# Reading a minibinder interface on an Intestinibaculum porci recombinase

The binder covers a surface of the Intestinibaculum porci recombinase that includes a loop bearing methionine and tryptophan, the helices beside it, and a C-terminal tail where charged residues lead into aromatic ones. The target sequence may represent just one domain of the protein. All structures here are models, and every effect on binding comes from calculation rather than experiment.

Target sequence: MDKEYHLDRYFDFSQYSEDFFEEEGHQDILDDYKEYLEEFTLELEKSLKPKTIARHLFNVSFYLIDYCLFYSGDDLEGSLSLGNLDDFFGRWYQYKCMWSTPTSVKQTIAGLKKFYKVMLAHGHIDNEHYDDFIDTIKEYKDDWAIAMAEFNTPKDDFWW

Starting minibinder, 92 residues in four helices with flanking loops: SNLPFLKDEKDGAYMKILMQYIEKNGSPKQKKILKKIQEEIAKNNNGEESLKKLKKLFDELVEVFLKEKEEKGIKVSREQLKEKAKEVAESR

Each round makes substitutions in the binder and compares the result with the parent sequence, the best design up to that point.

## Round 1

Leucine 6 to methionine, in the N-terminal loop, and isoleucine 41 to asparagine, in helix 2, leave predicted affinity about level. Met6 keeps the leucine's contact with target Trp99 but loses Met98. Ile41 also rests against Trp99, whereas the polar Asn41 only grazes these two target residues. The thinner hydrophobic contact appears tolerable, but neither substitution is kept.

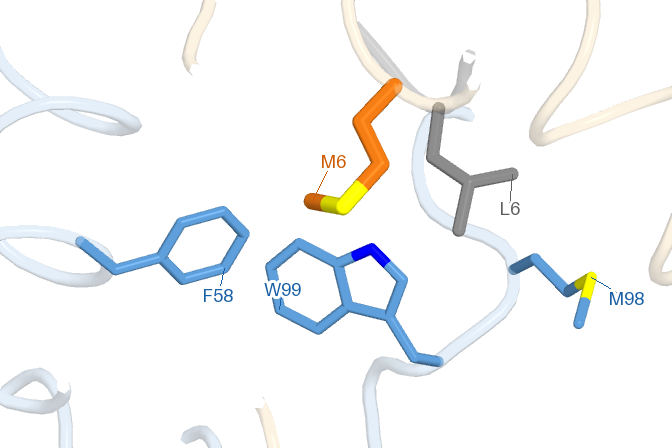
Leucine 6 to methionine near target Phe58, Met98 and Trp99, with the old side chain gray, the new one orange and target residues blue. In every panel, a dashed line is a polar contact in that particular model; some don't hold up in repeat predictions, and the text doesn't count them.

## Round 2

With leucine 3 to phenylalanine in the N-terminal loop and isoleucine 17 to valine in helix 1, the modelled interaction gets stronger. Leu3 only brushes target Gln15 and Ile17 lies against target Phe158, yet neither replacement makes a lasting contact. Instead the binder repositions: its Tyr21 reaches target Trp159, and its Asn46 hydrogen-bonds to target Asn59. The benefit may therefore be indirect. Both substitutions enter the parent sequence.

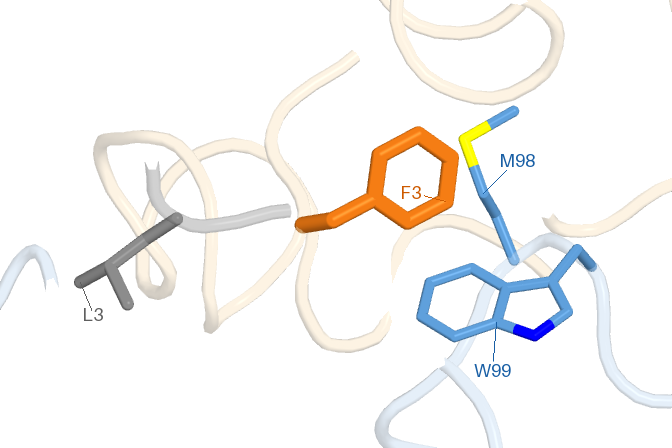
Leucine 3 to phenylalanine, with the old binder overlaid on the new pose and target Met98 and Trp99 drawn.

## Round 3

Tyrosine 14 to methionine, in helix 1, accompanies arginine 92 to leucine at the C-terminus, and predicted affinity falls sharply. In the parent sequence, Tyr14 lies against target Tyr95 and Lys96, while Arg92 hydrogen-bonds to the backbone of target Phe151 and forms a salt bridge with Asp157. The variant cannot be placed reliably on the target. Losing either the ring or the charge could be responsible, and both substitutions are dropped.

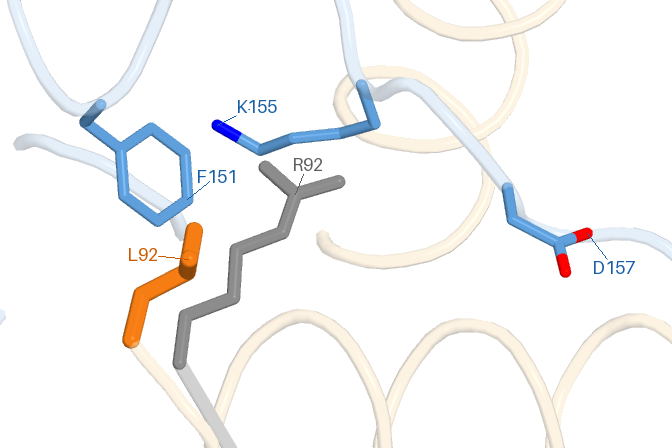
Arginine 92 to leucine beside target Phe151, Lys155 and Asp157.

## Round 4

Lysine 24 to methionine, in helix 1, makes the modelled interaction much weaker. Lys24 lies along target Pro154, Lys155 and Asp156, and without it no dependable binding arrangement emerges. Methionine is similarly long and flexible but uncharged, suggesting that positive charge near the aspartate matters. The lysine stays.

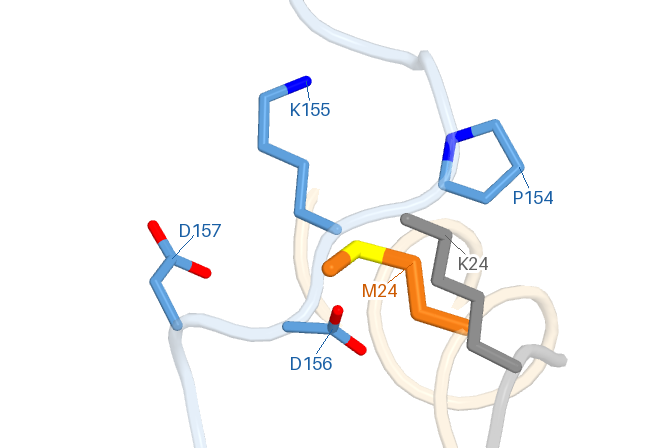
Lysine 24 to methionine, overlaid on the earlier design's pose, with target Pro154, Lys155, Asp156 and Asp157.

## Round 5

Predicted affinity rises with glutamate 48 to proline, near the start of helix 3. Glu48 forms a salt bridge with target Arg9; Pro48 gives that up and sits against target Tyr10. Proline suits the first turn of a helix, and its ring pairs well with aromatic faces, so local rigidity and nonpolar contact plausibly outweigh an exposed charge pair. Pro48 is carried forward.

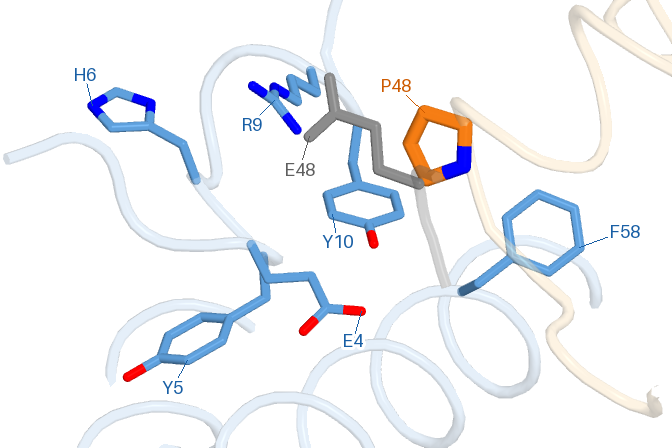
Glutamate 48 to proline near target residues including Arg9, Tyr10 and Phe58.

## Round 6

Pairing tyrosine 14 to methionine in helix 1 with leucine 54 to threonine in helix 3 leaves the modelled interaction far weaker. Met14 retains none of the tyrosine's contacts with target Tyr95 and Lys96, including the hydrogen bonds. Thr54 does meet target Met98, which Leu54 only skims. Met14 now features in two large declines, casting suspicion on it, though it is not isolated in either. The pair is discarded.

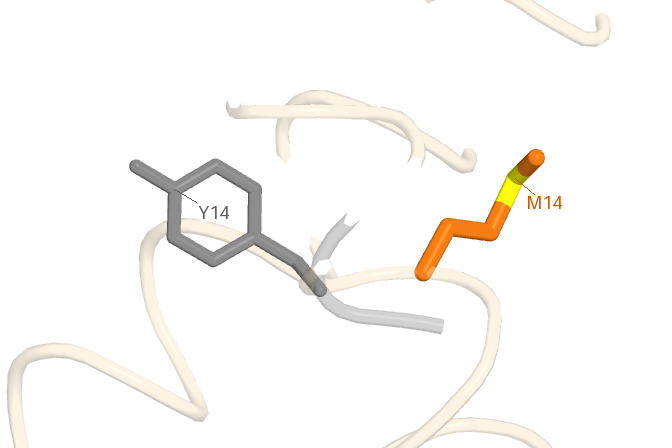
Tyrosine 14 to methionine, with the old binder overlaid on the new pose and no target residue near enough to draw.

## Round 7

Lysine 24 to methionine is tried in helix 1 of the parent sequence that now carries Pro48, and predicted affinity falls steeply. Lys24 here touches target Lys155 and Asp156, while the methionine variant again has no reliable placement. The repeat supports the inference that this acidic stretch of the tail favors a positive partner. Lys24 remains.

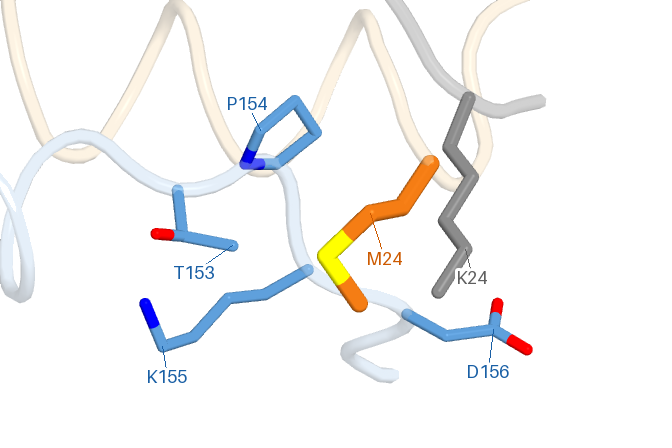
Lysine 24 to methionine, superimposed on the earlier design's pose, beside target Thr153, Pro154, Lys155 and Asp156.

## Round 8

Asparagine 46 to proline, in the loop before helix 3, comes with alanine 89 to leucine in helix 4, and the modelled interaction gets stronger. Pro46 surrenders a hydrogen bond to target Asn59 but keeps Phe58 and adds Trp99. Position 89 moves from target Tyr95 to Phe151. Both new side chains thus put nonpolar surface against aromatic rings.

The binder also settles differently. Its Glu9 gains a hydrogen bond to target Tyr71 and a salt bridge with Arg91, while its Tyr14 lets go of target Tyr95 and Lys96, so that tyrosine's role evidently depends on the arrangement. Both substitutions are kept, with the credit unresolved.

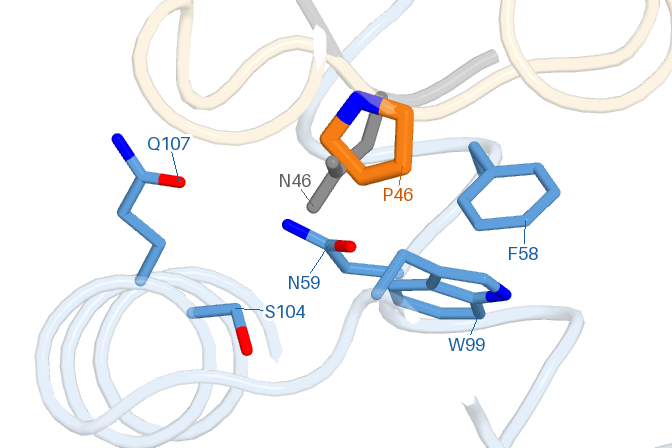
Asparagine 46 to proline among target Phe58, Asn59, Trp99, Ser104 and Gln107.

## Round 9

Two helix 1 substitutions, glycine 12 to arginine and tyrosine 21 to phenylalanine, bring a large fall in predicted affinity. Gly12 makes backbone hydrogen bonds with target Tyr95 and Lys96, and Tyr21 rests against target Trp159 and Trp160. The variant yields no trustworthy complex. Arginine probably crowds a close backbone approach, although loss of the tyrosine hydroxyl cannot be excluded. Neither is adopted.

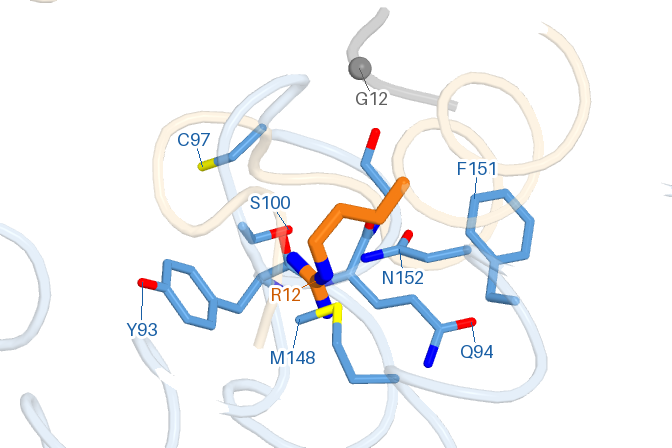
Glycine 12 to arginine, overlaid on the earlier design's pose, near target residues including Gln94, Tyr95, Cys97 and Phe151.

## Round 10

The modelled interaction is essentially unchanged by valine 88 to isoleucine in helix 4. Both side chains touch target Asp157 and Trp159, so the extra carbon seems to fit without adding much. Some distant hydrogen bonds rearrange, with no net benefit. The parent sequence keeps Val88.

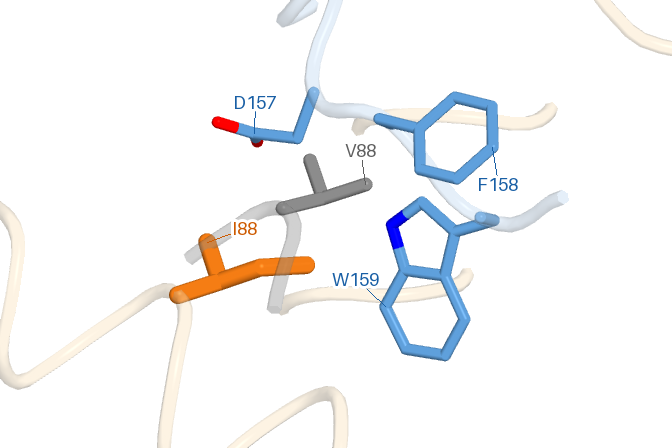
Valine 88 to isoleucine beside target Asp157, Phe158 and Trp159.

## Round 11

After lysine 69 to arginine, in helix 3, predicted affinity holds steady. Either residue lies against target Trp160, and binder Leu81 also reaches that ring in the variant. Both offer a long, positively charged side chain suited to an aromatic face, which may explain their equivalence. Lys69 is retained.

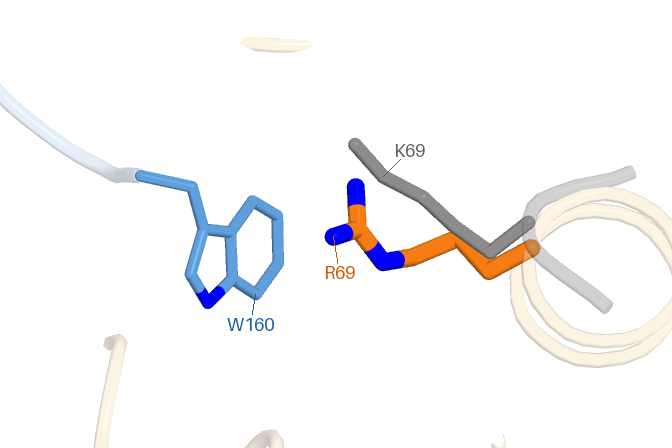
Lysine 69 to arginine next to target Trp160.

## Round 12

Glutamate 9 to valine, in the N-terminal loop, together with alanine 85 to glutamine in helix 4, makes the modelled interaction weaker. Val9 cannot reproduce the glutamate's hydrogen bond to target Tyr71 or salt bridge with Arg91, and the backbone bond to target Lys96 also disappears. Gln85 keeps the alanine's contact with target Trp159. The lost polar links are the likelier cause, though not separately tested. Both substitutions are set aside.

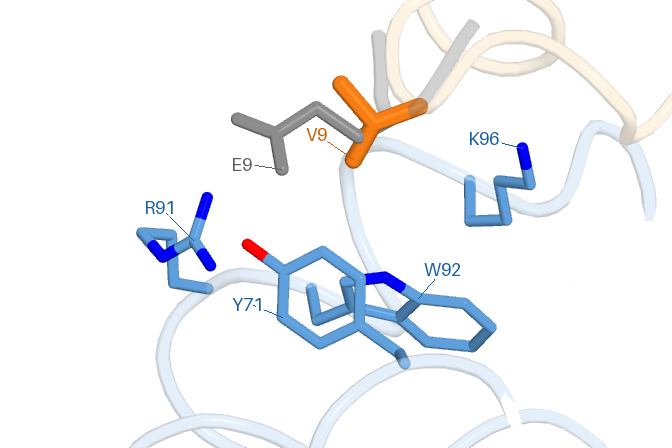
Glutamate 9 to valine near target Tyr71, Arg91, Trp92 and Lys96.

## Round 13

When lysine 10 to isoleucine in the N-terminal loop joins arginine 92 to methionine at the C-terminus, predicted affinity falls a long way. Ile10 loses the lysine's contact with target Tyr95, and nearby binder Glu9 and Gly12 lose their backbone hydrogen bonds. Met92 touches target Phe151 and Lys155 but cannot maintain the salt bridge with Asp157. Either disruption could account for the decline, and the parent sequence stands.

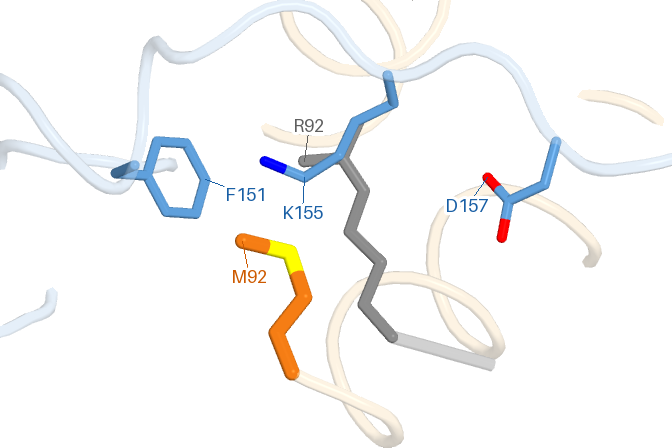
Arginine 92 to methionine beside target Phe151, Lys155 and Asp157.

## Round 14

Asparagine 2 to isoleucine and leucine 6 to glycine, both in the N-terminal loop, raise predicted affinity. Position 2 stays clear of the target before and after. Gly6 gives up the leucine's side-chain contact with target Lys96 but preserves the backbone hydrogen bond, and binder Ile41 and Leu54 now reach target Met98. Glycine may let the loop settle more comfortably, but the contacts offer no clear explanation. Both substitutions are carried forward.

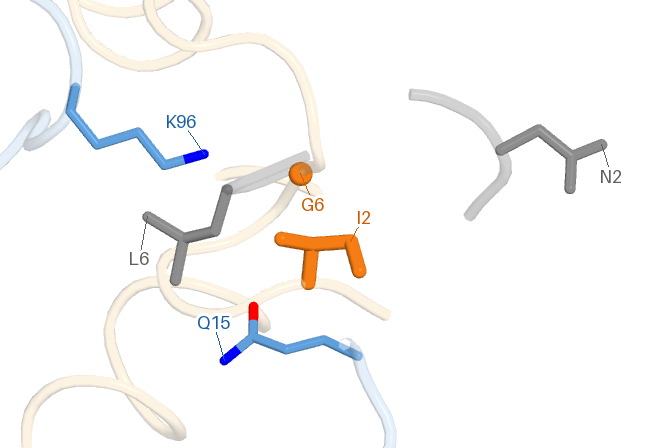
Leucine 6 to glycine and asparagine 2 to isoleucine, shown with target Gln15 and Lys96.

## Round 15

The modelled interaction gets much weaker with proline 46 to tryptophan, in the loop before helix 3. Trp46 keeps target Phe58 and Trp99, adds Arg55 and hydrogen-bonds to Gln107. Elsewhere, however, binder Gly6 loses its bond to target Lys96, and binder Met19 leaves target Met98. Since the smaller asparagine and proline both fit here, the bulky ring may be displacing the rest of the interface. Pro46 stays.

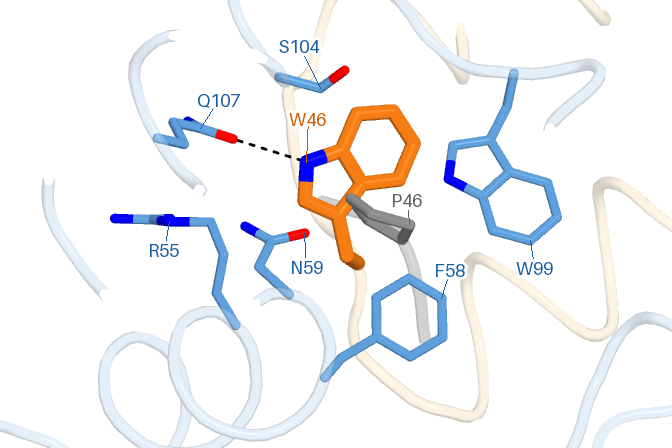
Proline 46 to tryptophan among target residues including Arg55, Phe58, Trp99 and Gln107.

## Round 16

Isoleucine 2 to alanine and arginine 92 to leucine, at opposite ends of the binder, lower predicted affinity greatly. Neither residue at position 2 engages the target. Leu92 still touches target Lys155 but loses the salt bridge with Asp157, and binder Lys84 loses its hydrogen bond to the backbone of target Trp159. Every variant lacking Arg92 fares poorly, which points to its charge, although each carries a second substitution. This pair is not kept.

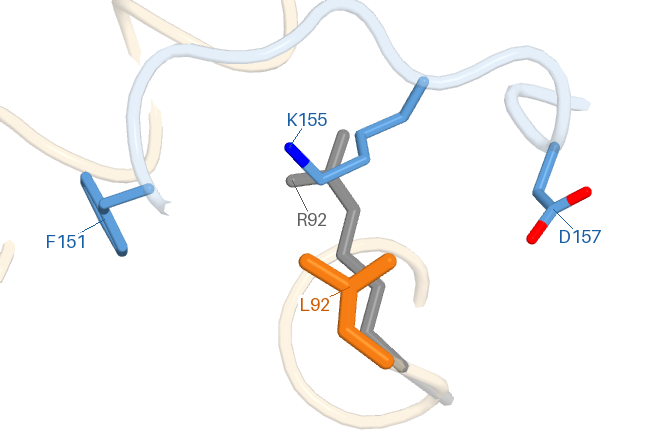
Arginine 92 to leucine, shown with target Phe151, Lys155 and Asp157.

## The final design

The best design comes from round 14 and carries Ile2, Phe3, Gly6, Val17, Pro46, Pro48 and Leu89. Its predicted affinity is far above that of the starting design, and its interface is modelled with confidence.

Final sequence: SIFPFGKDEKDGAYMKVLMQYIEKNGSPKQKKILKKIQEEIAKNNPGPESLKKLKKLFDELVEVFLKEKEEKGIKVSREQLKEKAKEVLESR

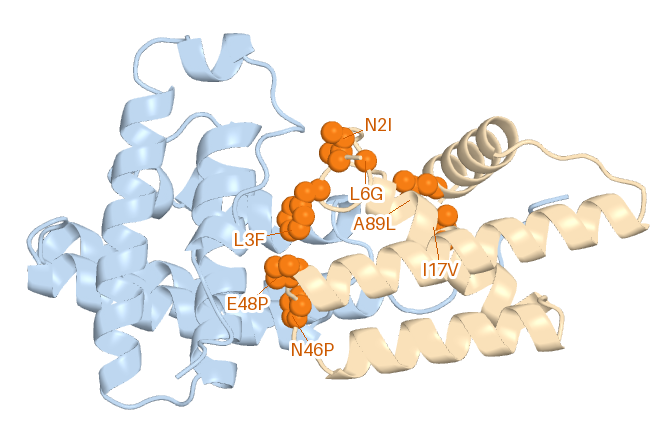
The whole final complex, with the target pale blue, the binder pale orange and side chains that differ from the start as orange spheres.

## What this target wants from a binder

The predictions favor nonpolar cover for target Met98 and Trp99, supplied by binder Phe5, Met15, Met19, Ile41, Leu51 and Leu54. Nearby, they favor compact prolines at binder positions 46 and 48, facing target Phe58 and Tyr10.

Around target Tyr95 and Lys96, the models rely on backbone hydrogen bonds, with glycines at binder positions 6 and 12 and a glutamate at 9 reaching target Tyr71 and Arg91. Binder Lys16 and Gln20, never varied, hydrogen-bond to target Asn152 and its surroundings.

Along the target's tail, the predictions favor positive charges at binder positions 24 and 92, opposite Asp156 and Asp157, with firmer evidence for Lys24. Binder Leu89 meets target Phe151, while binder Tyr21, Phe65, Lys69, Lys84 and Val88 surround target Trp159 and Trp160. Conservative swaps at 69 and 88 make little difference.

The clearest things to avoid are methionine at binder position 24 and tryptophan at 46. Paired substitutions also argue, less directly, against nonpolar residues at 9, 10 or 92, a large side chain at 12, and methionine at 14.